Target sequence, thiamine biosynthesis protein ThiS from the Bacteroidota/Chlorobiota group: MSSPTDSSIPVTVNGDGRTVPEDYPLTELLRDLEIDPDNEDEAAGVAVALNESVVRRQDWEDVRLAEEDSIEIIQAQPGG

Starting antibody Fv: VH: QVQLVQSGAEVKKPGSSVKVSCKASGGTFIFSFYSWVRQAPGQGLEYLGWIETIYGVAKYNEKFKGRVTITADKSTSTAYMELSSLRSEDTAVYYCARIEVYFGVGIEVDYWGQGTMVTVSS VL: DVVMTQSPLSLPVTLGQPASISCRSSQSLKFSKDTYLVYWFQQRPGQSPRRLIYKASNRDSGVPDRFSGSGSGTDFTLKISRVEAEDVGVYYCMQGIRATRTFGQGTKLEIK

This is the structural model for those sequences.
């Protein structure tokens, strides 16, 4: 009948356009990028911003993506 | 202890362009947003747009679509806002603001420049 | 665009008395379970804006505790428990839920 992508929305992730399902969880986006939000070591080194706002680690599971959202995901690098 | 210093006041003719700079000094954060806000005389604040410094993503208020361009130069820690096809209604003080993001705790710290007066008159 | 509507636009207050400024958005500003993306700014005469409150209810560093923010959904309030002379200025709410932000019209606080 219908597919999971019938209600897709455009977003920008790290400057690249992509489509995600409507109401897509931020945690699923992180998993798509091979960042395990449940792994404390991986999560501790990650910063997330949504539309110019920091998304704290404790808020990741509550955040859903909307049309035209801009998401920036940054991993810390030692030594620069 | 980030300080933002903006370029000096400008007087422009209608139809021309202006480019305002915003230089950041200090700070140890690696992820930043530069935002631009203006205020016409006796009026409220109006948001122009922002740029982030890692991927170079910029977003603009649709009211200014095609007239505003926001850029950043990481090597000089300077953001720029260029407004083209100037009209008398563009006379305003233009502010830059910078949001620093710190890993680990997700802290946002908000810094503002001193403002740049742009006067558009014939 | 998300429309931010402030009331009142002019707020004369007697020194030492409370003040309350309302901000209503045309859309929900809910970001997460406990977080709303509403910010409050103060602009004293002749100065750059200064952020007072972030994410609806959190005071920025150095902001006196007489300032507080509250609200949910589409209705938000900035309160000053005891107005002081230094509080004269214009107060703006701002939404951060969309890719570009919008301000309310401003509320001018004056001592009467």
């Amino acid at each position: 009948m219908s597919s999971p992508t019938d209600s897709s929305i455009p977003v920008t992730v790290n400057g690249d356009g992509r489509t995600v399902p409507e109401d897509y969880p931020l945690t699923e986006l992180l998993r798509d990028l091979e960042i395990d939000p449940d792994n404390e070591d991986e999560a501790a080194g990650v910063a997330v911003a949504l539309n110019e706002s920091v998304v704290r680690r404790q808020d990741w599971e509550d955040v859903r993506l909307a049309e035209e959202d801009s998401i920036e995901i940054i991993q810390a690098q030692p030594g620069g | 202890q980030v300080q933002l210093v903006q370029s000096g006041a400008e007087v422009k003719k209608p139809g021309s362009s202006v480019k305002v700079s915003c230089k950041a000094s200090g700070g140890t954060f690696i992820f930043s947003f530069y935002s631009w806000v203006r205020q016409a005389p006796g009026q409220g604040l109006e948001y122009l747009g922002w740029i982030e410094t890692i991927y170079g993503v910029a977003k603009y208020n649709e009211k200014f679509k095609g007239r505003v361009t926001i850029t950043a130069d990481k090597s000089t820690s300077t953001a720029y806002m260029e407004l083209s096809s100037l009209r008398s209604e563009d006379t305003a003080v233009y502010y830059c603001a910078r949001i620093e993001v710190y890993f680990g705790v997700g802290i946002e710290v908000d810094y503002w420049g001193q403002g740049t007066m742009v006067t558009v008159s014939s | 665009d998300v429309v931010m509507t402030q009331s009142p636009l002019s707020l004369p207050v007697t020194l030492g008395q409370p003040a309350s400024i309302s901000c209503r958005s045309s859309q929900s500003l809910k970001f997460s379970k406990d977080t709303y993306l509403v910010y409050w700014f103060q602009q004293r005469p002749g100065q750059s804006p200064r952020r007072l409150i972030y994410k609806a209810s959190n005071r920025d560093s150095g902001v006196p505790d007489r300032f507080s923010g509250s609200g949910s959904g589409t209705d938000f309030t900035l309160k000053i428990s005891r107005v002081e002379a230094e509080d004269v200025g214009v107060y703006y709410c701002m939404q951060g839920i969309r890719a570009t932000r919008t301000f309310g019209q401003g509320t001018k606080l004056e001592i009467k």

The site on ThiS combines nonpolar strand residues (A47, A49, I74), a loop running from N51 to V54, and acidic side chains including E52, D59, D62 and E72. At the start, the heavy chain covers A49, E72 and I74, the light chain reaches L50, D59 and D62, and both meet at target E52.

Antibody residues are marked heavy or light, and unmarked residues belong to the target. Numbering is sequential along each chain. All structures and outcomes here come from computation, and no affinity has been measured.

## Design 1

How does heavy F33Y + Y102D compare with the starting antibody?

Prediction: It ranks higher and becomes the running best. Heavy F33 rests against target A49 and E52. Tyrosine keeps the E52 contact and reaches E72, where its hydroxyl can donate a hydrogen bond. Heavy position 102 makes no lasting contact before or after, so the tyrosine is the likelier contributor, although the pair is not separated.

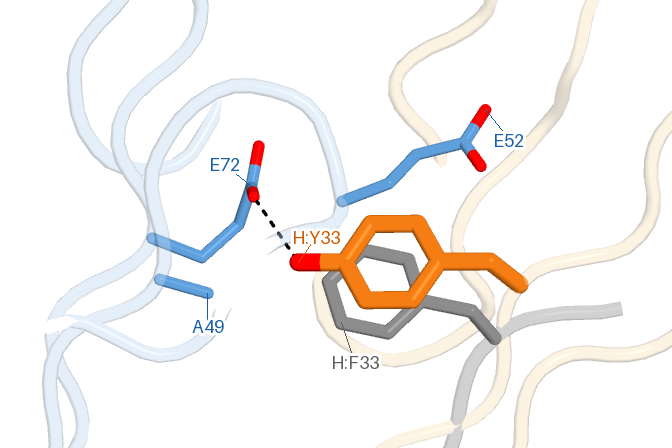
Heavy F33Y beside target A49, E52 and E72, with the old side chain gray, the new one orange and the target's residues blue. The close-ups each come from a single predicted structure, whose polar contacts are dashed; a bond that most other predictions lack is treated as absent in the text.

## Design 2

What happens with heavy K59Y + light I97T?

Prediction: The pair scores far below the running best and is dropped. Heavy K59 hydrogen-bonds to target T12, and the backbone of light I97 bonds to N51. The variant cannot be placed reliably on the target, so the fate of those bonds is unknown.

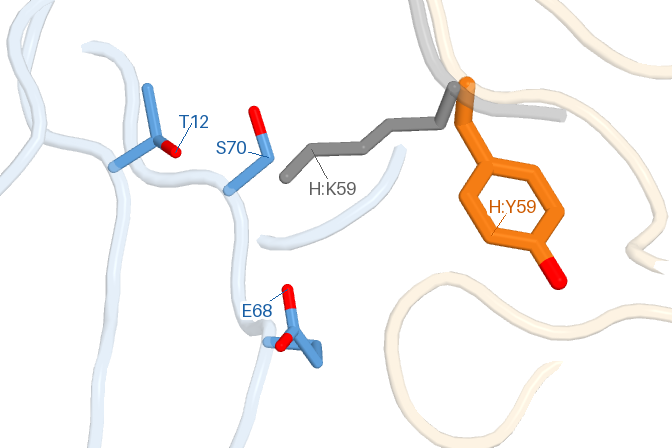
Heavy K59Y with target T12, E68 and S70.

## Design 3

How does heavy K59S + light F31S + light S32H fare?

Prediction: Predicted binding is greatly reduced, and design 1 stays. The mutations replace the lysine bonded to T12, the ring lying against L50, S53 and V55, and the serine beside D59 and D62. Losing nonpolar surface may matter, but there is no trustworthy model of this complex to confirm it.

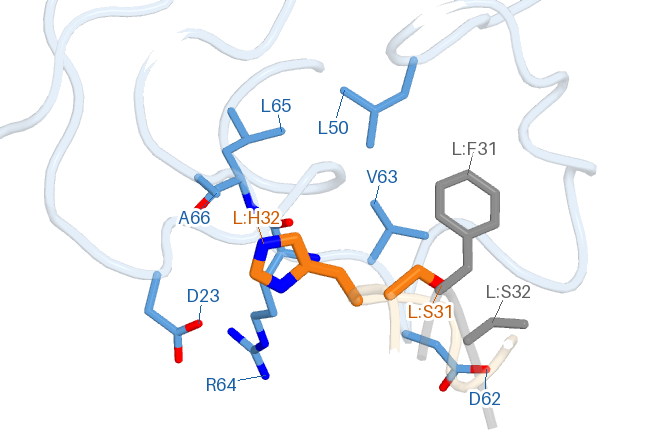
Light F31S + S32H, laid onto the earlier design's pose, near target L50, D62 and V63.

## Design 4

What does light S32Y do alone?

Prediction: It is predicted to be harmful, so serine is kept. Tyrosine retains the contacts with D59 and D62, adds a hydrogen bond to D59 and reaches V63. Elsewhere, heavy S35 loses its bond to target E52. The larger side chain may shift how the antibody sits, since the local gains do not explain the result.

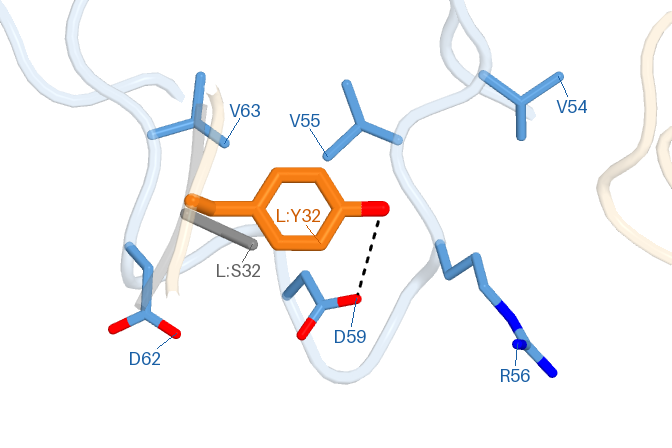
Light S32Y among target R56, D59, D62 and V63.

## Design 5

Where does heavy I54F + heavy Y55V + light D34F rank?

Prediction: It ranks lower and is set aside. Heavy F54 meets I74 more fully than isoleucine does. Heavy V55 still touches N14, but lacks the tyrosine's contact with E72 and its hydrogen bonds to N14 and the I73 backbone. Those losses plausibly outweigh the added packing. Light position 34 has no steady partner in either form.

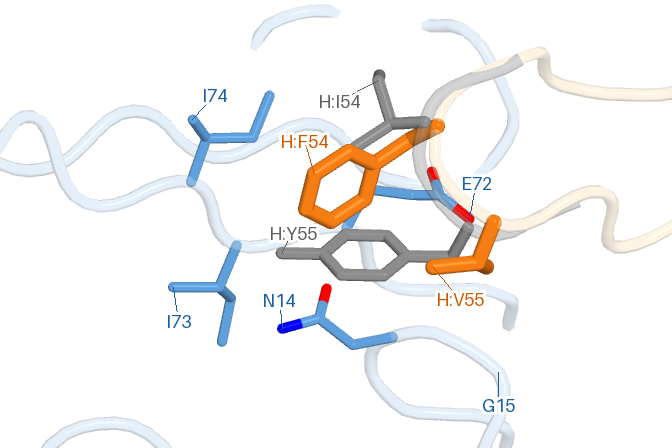
Heavy I54F + Y55V facing target N14, E72, I73 and I74.

## Design 6

What is the effect of heavy E108S + light F31W?

Prediction: The design scores below the running best, which stands. Heavy E108 lies against S53 and V54 and bonds to the V54 backbone, whereas the shorter serine makes no stable contact. Light W31 adds V54 and V63 to the phenylalanine's contacts. Either the lost glutamate or the bulkier ring could be responsible.

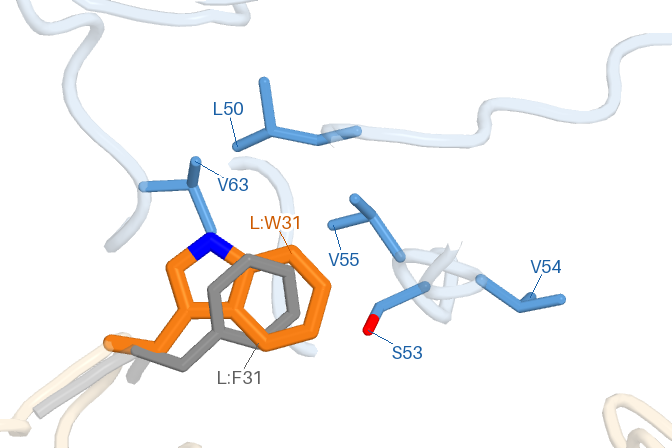
Light F31W against target L50, S53, V54, V55 and V63.

## Design 7

How does heavy Y33D + heavy I107Q + light D34T compare?

Prediction: It is predicted to be very damaging and is discarded. The model finds no dependable placement. One reasonable suspect is heavy D33, which puts a negative charge where tyrosine touches two target glutamates, E52 and E72. Heavy I107 only grazes V54 beforehand, and light D34 has no regular contact.

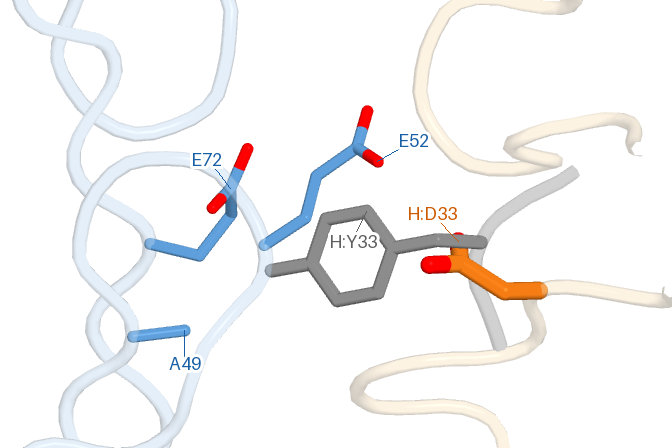
Heavy Y33D near target A49, E52 and E72.

## Design 8

What follows from heavy E52N?

Prediction: Predicted binding is improved, making this the running best. Heavy E52 sits close to target E72, pairing two negative charges. Neutral asparagine donates a hydrogen bond to that carboxylate. Neighboring contacts shift too, but exchanging repulsion for a hydrogen bond is the simplest reading of this single mutation.

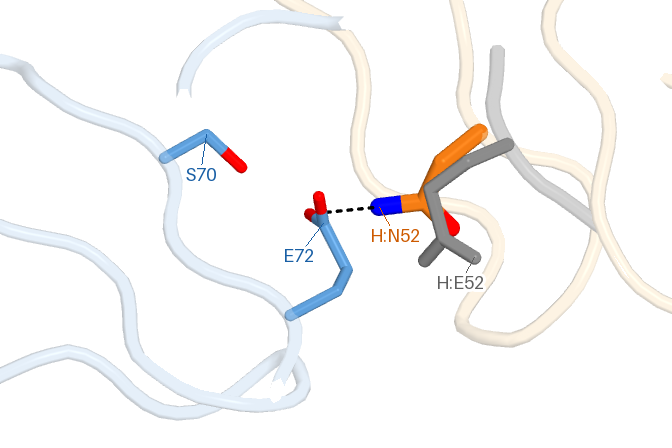
Heavy E52N beside target S70 and E72.

## Design 9

How does heavy V57T + light F31L fare?

Prediction: It scores above design 8, and both mutations carry forward. Heavy T57 keeps the contact with T12 but leaves G15. Light L31 gives up L50 and S53, retains V55 and gains V63, nonpolar partners that suit leucine. Hydrogen bonds also form from heavy W50 to target E52 and from heavy Y55 to the I73 backbone. Neither mutation can be credited alone.

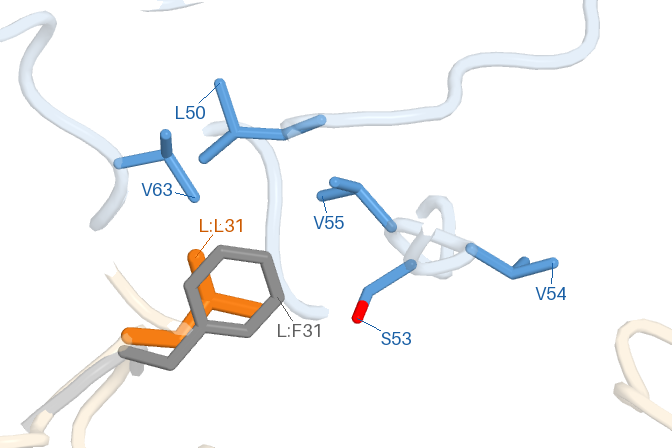
Light F31L with target L50, S53, V55 and V63.

## Design 10

What does light K33D do?

Prediction: It ranks far lower, so lysine stays. Light K33 bonds to target D62 through its backbone. With aspartate that bond disappears and two carboxylates lie close together, making charge repulsion the likely cause.

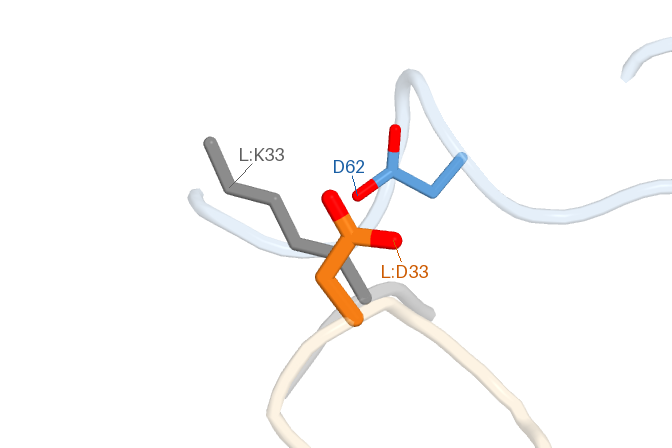
Light K33D next to target D62.

## Design 11

Where does heavy G106W + light L31H rank?

Prediction: It scores far below the running best and is not kept. Heavy W106 covers A47 and V54, where glycine only brushes V54. Light H31 keeps V63 and trades V55 for L50, while light T35 loses hydrogen bonds to R56 and D59. A polar ring may suit this nonpolar patch poorly, or tryptophan may disturb the heavy CDR3 loop.

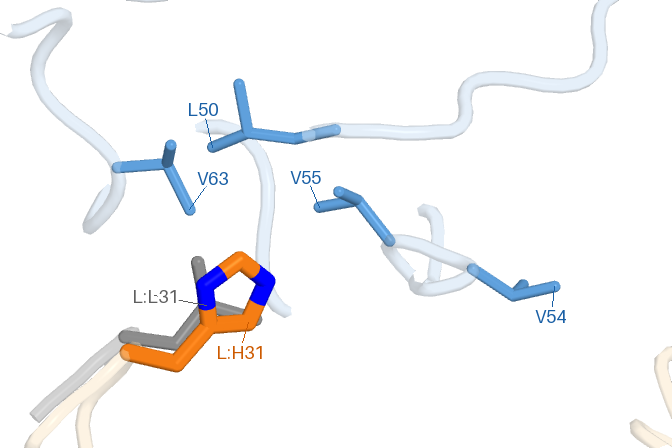
Light L31H among target L50, V54, V55 and V63.

## Design 12

What happens with heavy Y55T + light K33R?

Prediction: Predicted binding is reduced, leaving design 9 in place. Light R33 preserves the backbone bond to D62 and adds salt bridges to E61 and D62. Heavy T55 touches N14 but loses E72 and the bond to the I73 backbone. As in design 5, the missing tyrosine may cost more than the other changes supply.

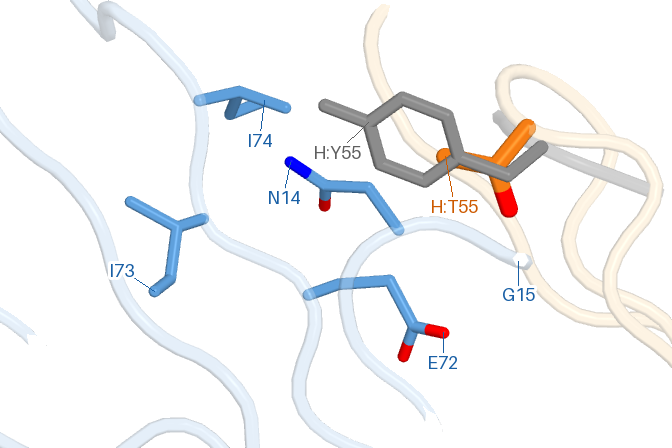
Heavy Y55T facing target N14, E72 and I73.

## Design 13

How does heavy T57I + light L31K compare?

Prediction: The pair is predicted to be strongly harmful and is dropped. Beforehand, heavy T57 touches T12, and light L31 sits against V55 and V63. Burying a charged lysine against these valines could be costly, though the variant's position is too uncertain to show this.

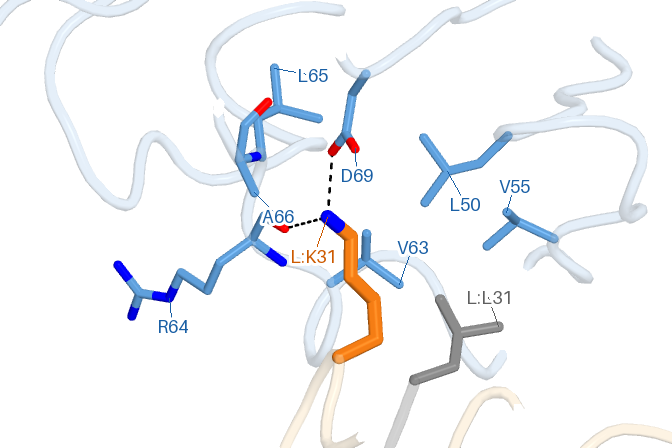
Light L31K near target L50, V55 and V63.

## Design 14

What is the effect of heavy I99L + V101L + V109Y?

Prediction: The trio is predicted to be advantageous and becomes the running best. Heavy positions 99 and 101 keep their respective partners, target E52 and V54, and heavy position 109 still has no steady contact. Light D34 gains a salt bridge to R56, while light T35 loses a bond to D59. The leucines may fit more snugly, but the contacts do not clearly explain the gain.

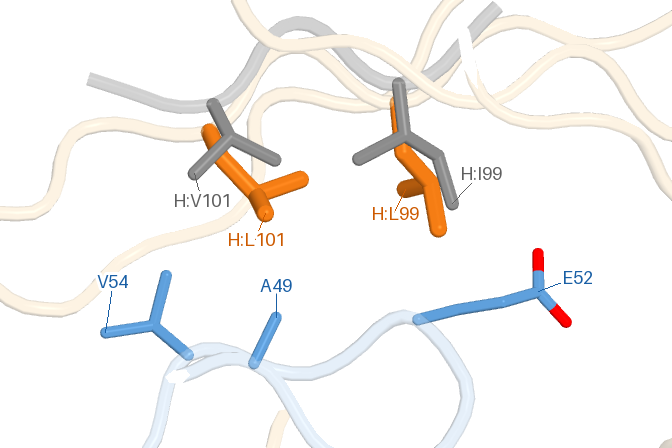
Heavy I99L + V101L beside target A49, E52 and V54.

## Design 15

How does heavy S35N + light R98Q fare?

Prediction: Predicted binding is essentially unchanged, and design 14 is retained. Heavy N35 hydrogen-bonds to target E52, which serine scarcely reaches. Light Q98 gives up the arginine's contact with A66 and only skims N51, and light R101 loses its bond to S53. The gains and losses may cancel.

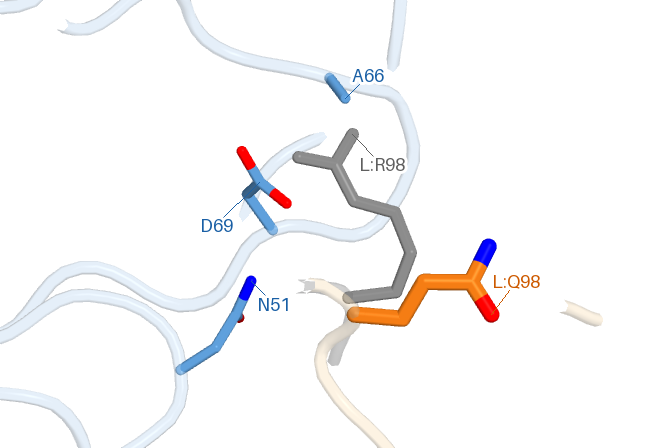
Light R98Q with target N51, A66 and D69.

## Design 16

What follows from heavy N52K?

Prediction: It ranks lower, so asparagine remains. Lysine replaces the hydrogen bond to E72 with a salt bridge and also bonds to S70. However, heavy Y33 loses its hold on E72, and heavy Y55 loses its bond to the I73 backbone. The long side chain appears to disrupt its neighbors despite its complementary charge.

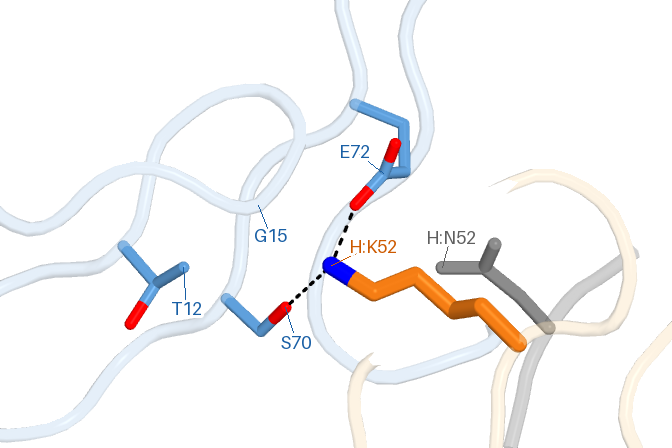
Heavy N52K near target T12, G15, S70 and E72.

## Design 17

What does heavy F31W do?

Prediction: It is predicted to be tolerated, ranking about level with the running best, and is not adopted. Both rings rest on I74, so the larger one finds no new partner. Heavy T57 loses a bond to the G15 backbone with little apparent effect.

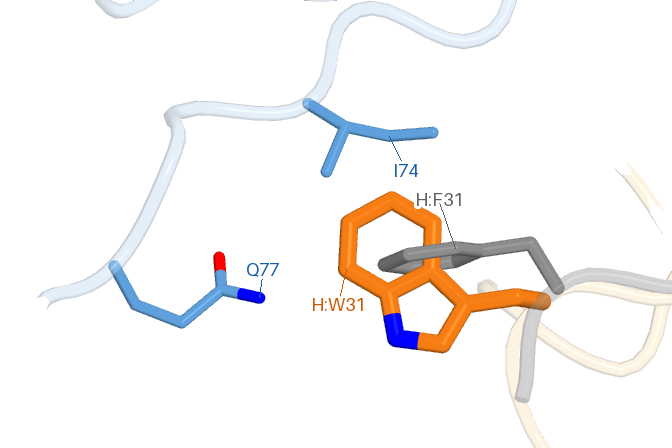
Heavy F31W beside target I74 and Q77.

## What the predictions favor

Design 14 is the overall best and ranks far higher than the start. It carries heavy F33Y + E52N + V57T + I99L + V101L + Y102D + V109Y and light F31L.

Its sequence: VH: QVQLVQSGAEVKKPGSSVKVSCKASGGTFIFSYYSWVRQAPGQGLEYLGWINTIYGTAKYNEKFKGRVTITADKSTSTAYMELSSLRSEDTAVYYCARLELDFGVGIEYDYWGQGTMVTVSS VL: DVVMTQSPLSLPVTLGQPASISCRSSQSLKLSKDTYLVYWFQQRPGQSPRRLIYKASNRDSGVPDRFSGSGSGTDFTLKISRVEAEDVGVYYCMQGIRATRTFGQGTKLEIK

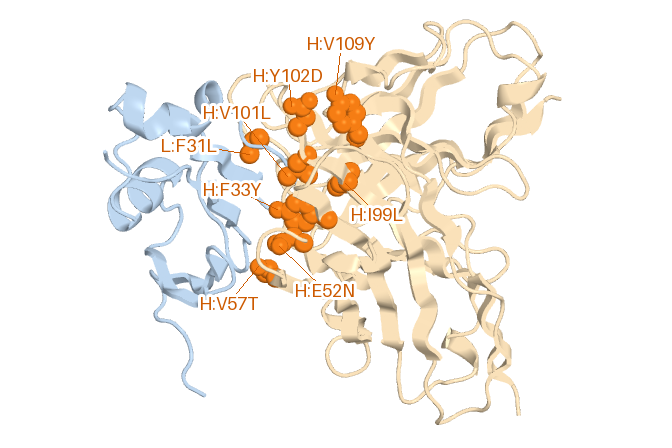
The whole final complex, with the target pale blue, the binder pale orange and the side chains that differ from the start as orange spheres.

The predictions favor neutral hydrogen-bond donors around target E72: tyrosine at heavy 33 and asparagine at heavy 52, with heavy Y55 reaching the adjacent I73 backbone. The evidence is cleanest at heavy 52, where asparagine outranks both glutamate and lysine. Target E52 is held by heavy Y47, heavy W50 and a salt bridge from light R101, while heavy K59 bonds to T12 and pairs with E68.

The nonpolar patches are best matched by nonpolar side chains. Heavy F31, I54 and F103 cover I74, and heavy L101 and F103 meet V54, whose backbone bonds to heavy E108. Near V63, the favored design has leucine at light 31. Designs with serine, histidine, lysine or tryptophan there all rank lower, though each carries other mutations.

Beside D59 and D62, the predictions favor a small serine at light 32 and lysine over aspartate at light 33. They argue against adding acids next to D62 or E72, shortening heavy Y55, or gaining a local contact at the expense of existing hydrogen bonds.